# Designing a nanobody against an archaeal S26 peptidase

Our target is a peptidase S26 domain-containing protein from Archaea, possibly a single domain of it. The site combines largely hydrophobic strands with neighboring loops. All structures and binding effects here come from computation, and none is an experimental result.

Here is the target: MSLGFVLVEYMSTIPIRINGDSMWPTFRDGDIIECQTYVGQIVNIGDIIVFPRPNLSNSILVKRVISINNDQCIVEGDNPDPNASTDSHNFGPINISSIIAIRHTDNPV

And here is our starting nanobody: QLQLVESGGGLVQAGGSMRLSCAASRNISSVEVGWHRQAPGKQRELVAKIYEELTGYADSVKGRFTISRDNTKNTVYLQMNSLKVEDTAVYYCAAVNFSELYIYWGQGTQVTVSS

Predicted structure:
């Protein structure tokens, strides 16, 4: 089943405040980063995505896409400390349909 | 801290129309708001969302549902036309706070479409 959103011309950016150190050193606690609202854009490896934490539906996470398989992706924090990030090592893959915002990278894999 | 209250659900015959409302306890003009639904035995799915002037829709509802916002009333609407039995679900309003990295949910409103 494909994502059902139609791309909208003239997309707005969303300022997102980074909480914590899971994306260190790329982003630091308190940084404001610009993302696009997710409306069905193609997701690439290396993109940064914003999505609800699986099994804790009020919590939103910011992580990097490491791999993509069909309608799911594996995400990780950038911080090399394995205890600094709650990501797919903890909850497995996420559905691309759950993505709320996205930030494309210039340097895919 | 942000409260969302859905209303407008109920029973409707297939082919009919219904309008859902999501009233927010404070200003939502700069917040992304979405409607999600959950049918029995299925996972909750995004139906429509609005952020500023941008809207998005699930393929299953595109052309039939319209999301809109009235910032003077802190209210988001979902106009549902040409309703089908498969649209039967609990509909939830959600607001995304990107500064707190938090999503606020309403309690839901039942929509039942009979044949």
């Amino acid at each position: 089943m494909s994502l059902g959103f139609v791309l909208v011309e003239y997309m707005s950016t969303i300022p997102i405040r980074i909480n914590g150190d899971s994306m260190w050193p790329t982003f630091r606690d308190g940084d404001i980063i610009e993302c696009q609202t997710y409306v069905g854009q193609i997701v690439n490896i290396g993109d940064i995505i914003v999505f609800p934490r699986p099994n804790l539906s009020n919590s939103i996470l910011v992580k990097r896409v490491i791999s993509i398989n069909n309608d799911q992706c594996i995400v990780e924090g950038d911080n090399p400390d394995p205890n600094a990030s709650t990501d797919s090592h903890n909850f497995g893959p996420i559905n691309i349909s759950s993505i709320i915002a996205i930030r494309h990278t210039d340097n895919p894999v | 801290q942000l409260q969302l209250v859905e209303s407008g659900g109920g029973l409707v015959q297939a082919g009919g129309s219904m309008r859902l409302s999501c009233a927010a306890s404070r200003n939502i003009s700069s917040v992304e708001v979405g409607w999600h639904r959950q049918a029995p035995g299925k996972q909750r799915e995004l139906v429509a969302k609005i952020y500023e002037e941008l809207t998005g829709y699930a393929d299953s509802v595109k052309g039939r549902f319209t999301i809109s916002r009235d910032n003077t009333k802190n209210t988001v609407y979902l106009q549902m036309n040409s309703l089908k039995v498969e649209d039967t679900a609990v509909y939830y309003c959600a607001a995304v706070n990107f500064s707190e990295l938090y999503i606020y949910w309403g309690q839901g409103t039942q929509v039942t479409v009979s044949s």

Numbering runs sequentially along each chain, without an antibody scheme. The binder's third variable loop, CDR3, pairs its backbone with the target's: F98 with target R17, L101 with target I60, and I103 with target N58. In CDR2, K49 hydrogen-bonds to the backbone of target Y38, and Y51 rests against target I14. We build each variant on the current lead, our best design so far, and compare the two.

## 1. F98I+L101N

With F98I+L101N, the modelled interaction gets weaker. Isoleucine stays against target I14 and I16 but loses V50, I100, A101 and the R17 backbone bond. Asparagine bonds to target R17, yet gives up packing against I60 and V62. Lost hydrophobic contact is the likely cost.

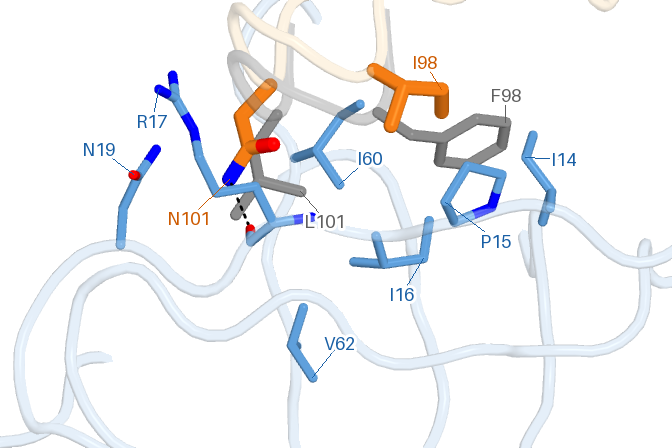
F98I+L101N near target I14, I16, R17 and I60, with old side chains gray, new ones orange and target residues blue. Here and below, any dashes link polar atoms that lie close in one sampled model; the description keeps to bonds found in a majority of the models.

## 2. Y51L+Y102V

Y51L+Y102V is predicted to destabilize the complex. We remove rings that lie against target I14 and N58, and with no reliable binding arrangement, we cannot say which matters more.

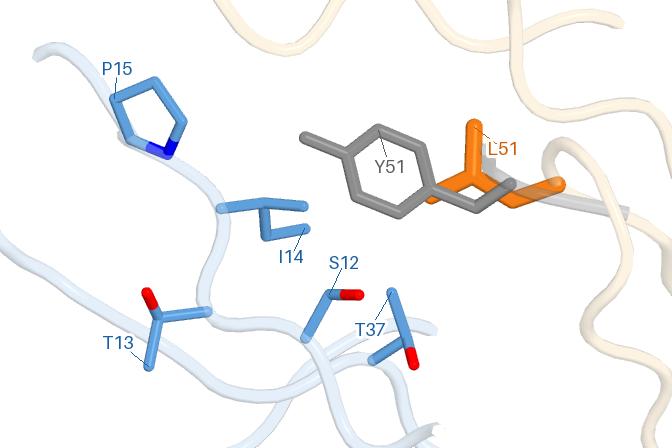
Y51L near target I14 and T37.

## 3. L54V+Y102W

For L54V+Y102W, the predicted effect is strongly positive, and this becomes the current lead. Valine keeps target T37 and releases S12, while tryptophan extends the contact with target N58 to S59. The broader ring plausibly covers that loop better, though either edit could be responsible.

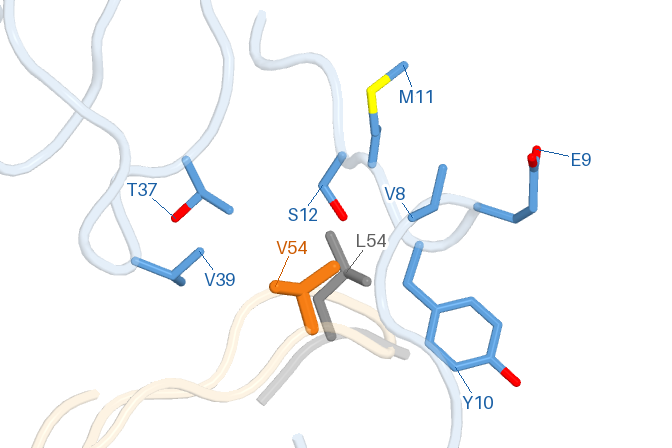
L54V near target S12, T37 and V39.

## 4. S99F+W102Y

S99F+W102Y leaves the modelled interaction essentially unchanged, so we keep neither edit. Where serine only grazes target R17, phenylalanine meets P15, R17 and I32. Tyrosine, however, loses target S59, so a gain and a loss may cancel.

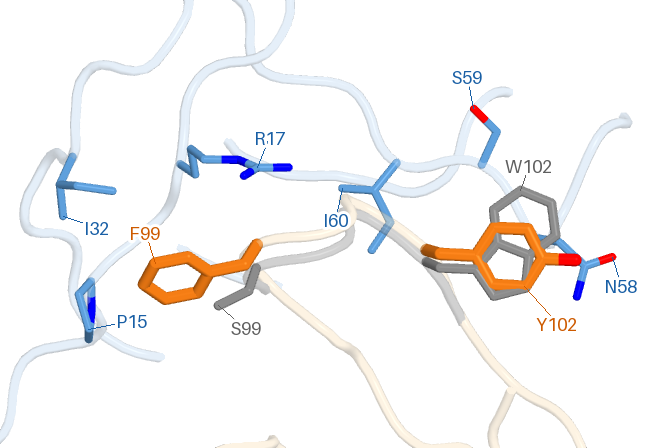
S99F+W102Y near target P15, R17, I32, N58 and S59.

## 5. T55V+L101G

T55V+L101G makes the modelled interaction much weaker. Binder position 55 hardly reaches the target in either form. Glycine keeps the backbone bond to target I60 but has no side chain to lay against it, and may also loosen CDR3.

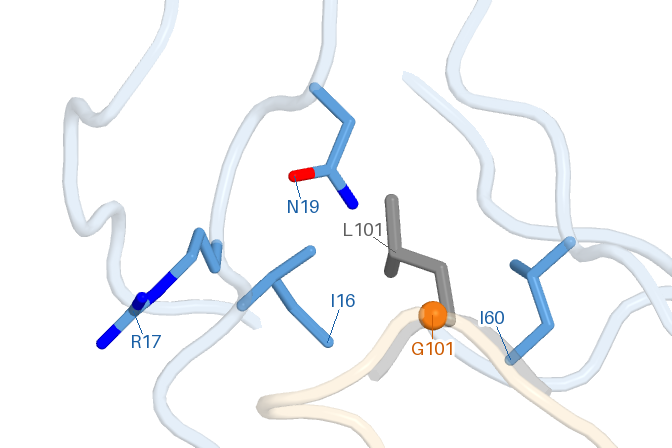
L101G near target N19 and I60.

## 6. L101A+I103R

The predicted effect of L101A+I103R is negative. Alanine still touches target I60, and arginine gains a bond to the backbone of target S57 as binder W105 loses its own. Perhaps the smaller alanine buries less surface, but the contacts give no clear answer.

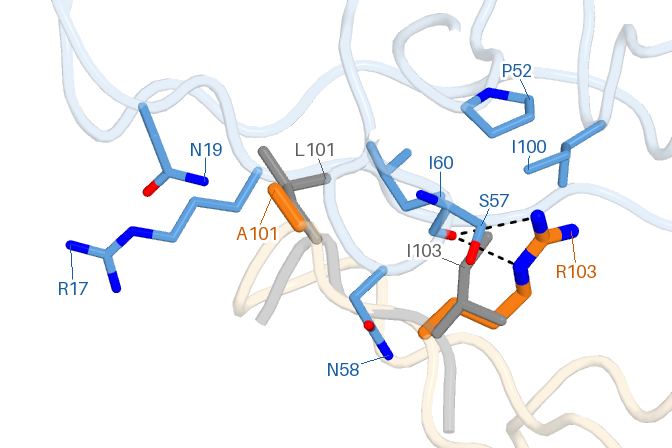
L101A+I103R near target S57, N58 and I60.

## 7. V31D+I103R

V31D+I103R is predicted to stabilize the complex, and both edits join the current lead. Arginine preserves isoleucine's packing against target P52, N58 and I60 and adds a bond to the S57 backbone, as suits a long chain with a polar tip. Binder position 31 has no lasting contact before or after. This casts suspicion on L101A in the previous variant, although an indirect benefit from V31D remains possible.

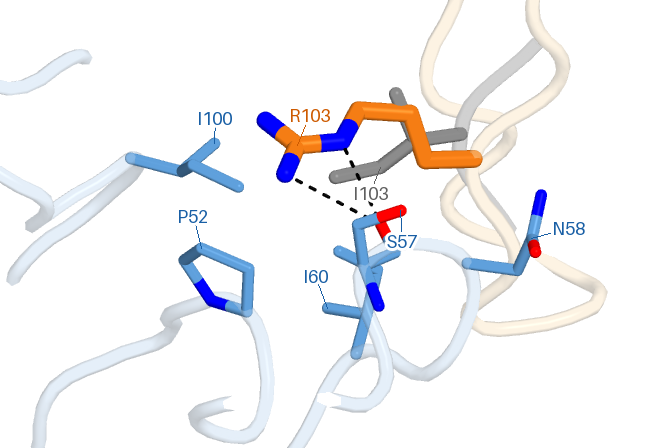
I103R near target P52, S57, N58 and I60.

## 8. E53R+R103F

With E53R+R103F, the predicted effect is strongly negative. No dependable placement emerges. Phenylalanine cannot supply arginine's bond to target S57, and reversing the charge of binder E53 could matter even without a steady contact.

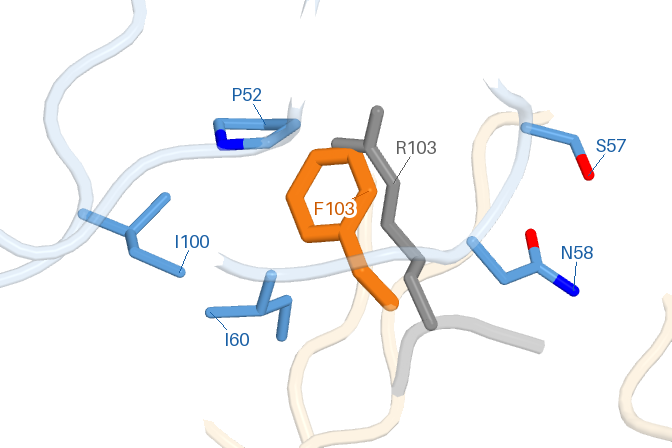
R103F near target P52, S57 and N58.

## 9. E32I+L101P

E32I+L101P is predicted to destabilize the complex greatly, leaving its geometry uncertain. Binder E32 is marginal in the current lead, whereas L101 pairs with target I60. Proline lacks an amide hydrogen and restricts the backbone, so it may disrupt that pairing.

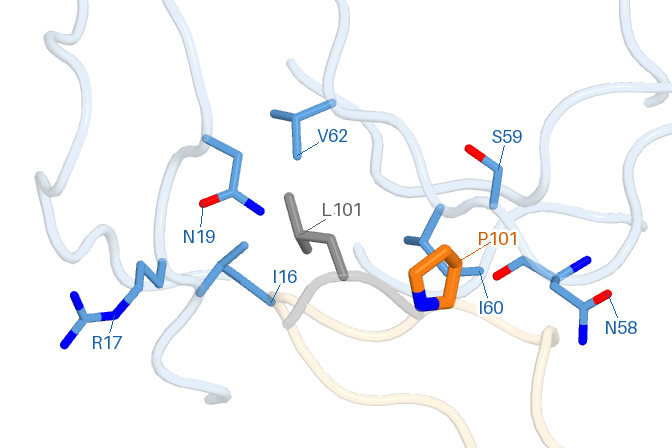
L101P laid onto the earlier design's pose, near target N19, I60 and V62.

## 10. K49H+F98R

The modelled interaction gets much weaker with K49H+F98R, and the binder cannot be placed reliably. Histidine may be too short to reach the backbone of target Y38, while arginine would bring a charge among target I14, I16 and I100.

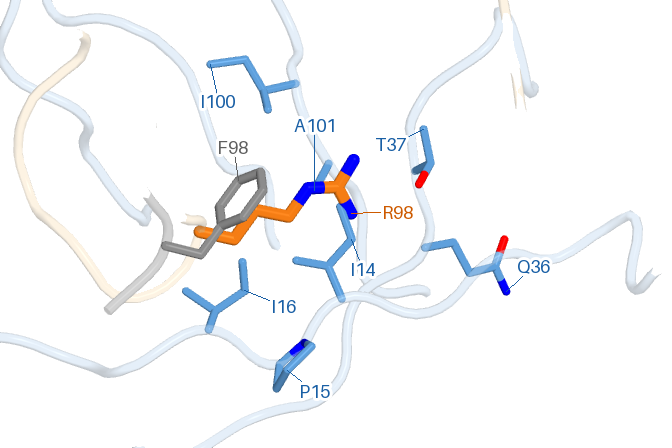
F98R laid onto the earlier design's pose, near target I14, I16 and I100.

## 11. Y51F+L101W

Y51F+L101W has a strongly negative predicted effect. Phenylalanine retains target I14, and tryptophan newly reaches target I16, V50 and L61. Yet binder F98 loses its backbone bond to target R17. The added bulk may displace CDR3, so touching more residues need not mean a better fit.

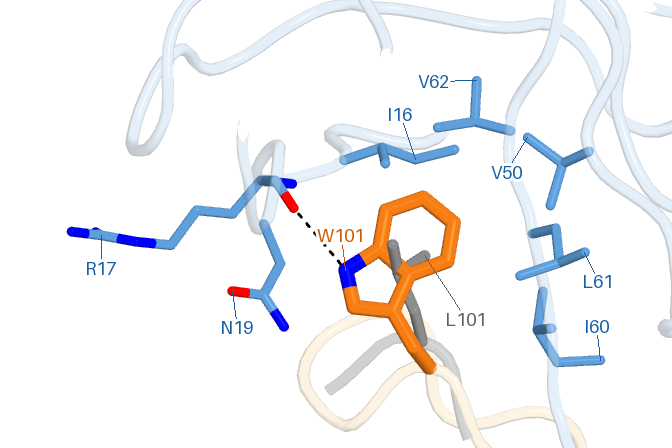
L101W near target I16, R17, V50 and I60.

## 12. W102F+Y104R

For W102F+Y104R, the modelled interaction gets weaker. The smaller ring keeps target N58 but loses S59, and arginine gives up tyrosine's faint contact with N58. Binder R103 also loses a bond to that residue, suggesting a looser hold on the loop.

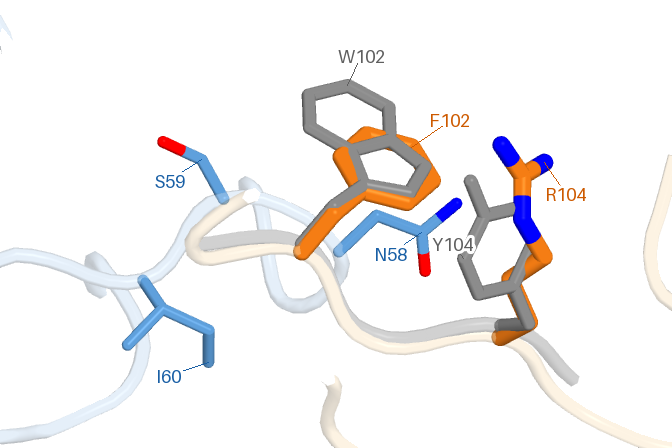
W102F+Y104R near target N58, S59 and I60.

## 13. S99G+E100D

S99G+E100D is predicted to destabilize the complex severely. In the current lead, S99 brushes target R17 and N19, and the E100 backbone bonds to N19. Added flexibility and a shorter acid might reshape this turn, but we have no trustworthy structure to check.

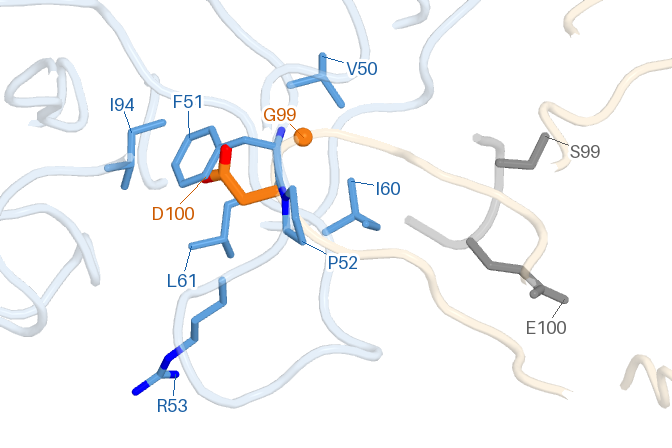
S99G+E100D laid onto the earlier design's pose, with target V50, P52 and I60.

## 14. E32I+E52Q

The predicted effect of E32I+E52Q is strongly negative. Isoleucine gains contact with target I14, but glutamine loses glutamate's hydrogen bond to target S12. That bond, or the two negative charges removed, may outweigh the new packing.

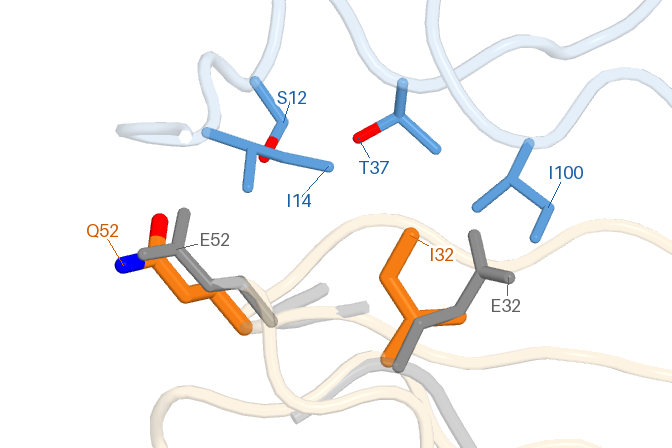
E32I+E52Q near target S12, I14 and T37.

## 15. E52Y+W102T

With E52Y+W102T, the modelled interaction gets far weaker. Tyrosine loses the bond to target S12, and threonine only skims the target loop where tryptophan covers N58 and S59. Either loss could contribute.

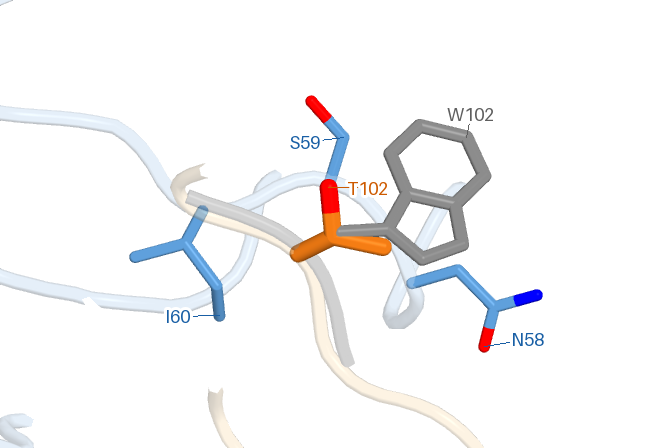
W102T near target N58, S59 and I60.

## 16. K49I+L101T

K49I+L101T is predicted to destabilize the complex sharply, with no well-defined arrangement. Isoleucine cannot make lysine's bond to target Y38, and the short, polar threonine is probably a poor substitute for leucine against target I60 and V62.

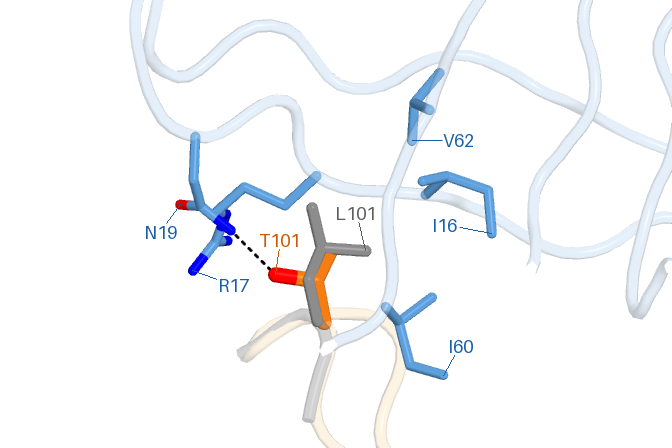
L101T near target N19, I60 and V62.

## 17. Y51I+R103L

For Y51I+R103L, the predicted effect is strongly negative. Binder position 51 trades target I14 for T37. Leucine keeps arginine's packing but lacks its bond to target S57. Binder F98 also loses its pairing with target R17, which suggests the disturbance spreads.

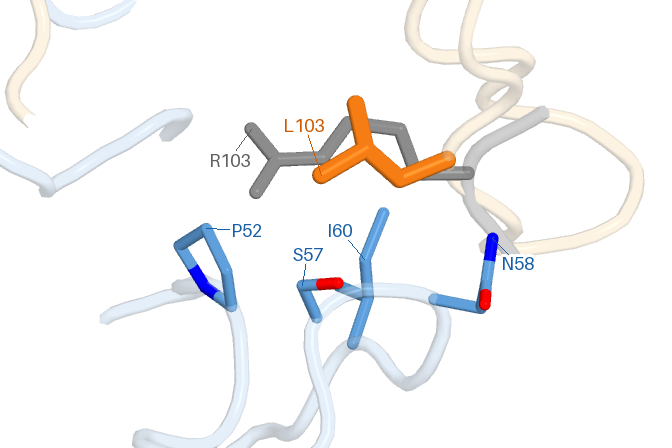
R103L near target P52, S57, N58 and I60.

## 18. Y51D+R103T

Y51D+R103T makes the modelled interaction much weaker, and the binder's position is unresolved. Aspartate would put a charge beside hydrophobic target I14, and threonine is probably too short to reach target S57 as arginine does.

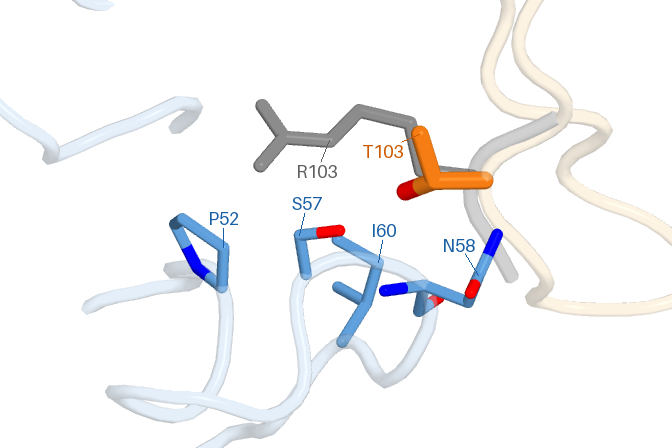
R103T laid onto the earlier design's pose, near target P52, S57 and N58.

## 19. Y51N+W102Q

Y51N+W102Q has a negative predicted effect. Asparagine exchanges packing against target I14 for a bond to T37. Glutamine bonds to the backbone of target N58 but loses S59. The new hydrogen bonds apparently fail to repay the lost aromatic surface.

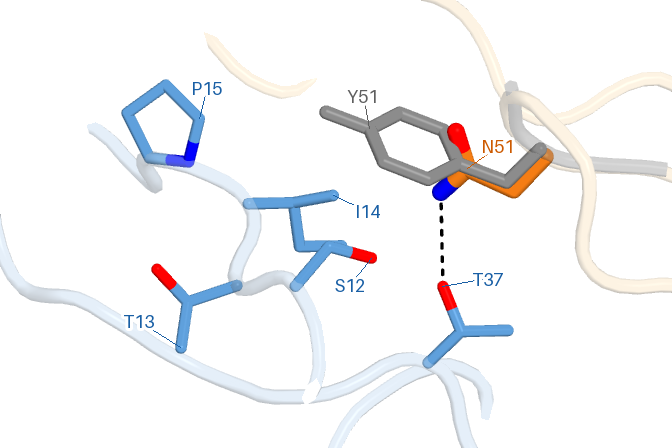
Y51N near target I14 and T37.

## What this target wants

Our best design is variant 7, carrying V31D+L54V+Y102W+I103R, and its modelled interaction is much stronger than the starting nanobody's.

Here is its sequence: QLQLVESGGGLVQAGGSMRLSCAASRNISSDEVGWHRQAPGKQRELVAKIYEEVTGYADSVKGRFTISRDNTKNTVYLQMNSLKVEDTAVYYCAAVNFSELWRYWGQGTQVTVSS

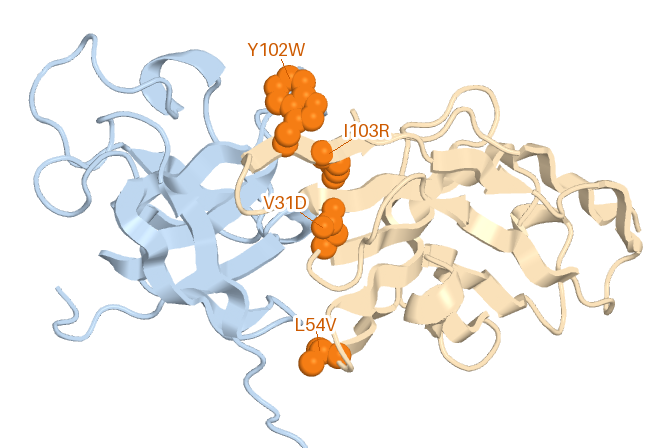
The final complex, with the target pale blue, the binder pale orange and the side chains of V31D+L54V+Y102W+I103R as orange spheres.

The predictions favor a CDR3 whose backbone pairs with target R17, N58 and I60. On the hydrophobic strands, they favor an aromatic F98 against target I14, I16 and I100, and a medium-sized, nonpolar L101 against target I60 and V62. At the adjoining loop, they favor a broad W102 over target N58 and S59, and a long R103 that both packs and bonds to target S57. CDR2 adds the Y51 ring against target I14, with K49 and E52 bonding to target Y38 and S12 respectively.

Because the edits come in pairs, these individual preferences remain inferences. With that caution, the predictions argue against putting charge into the hydrophobic patch, shrinking the contacting rings, removing the CDR2 hydrogen bonds, or making binder position 101 smaller, bulkier, polar or rigid.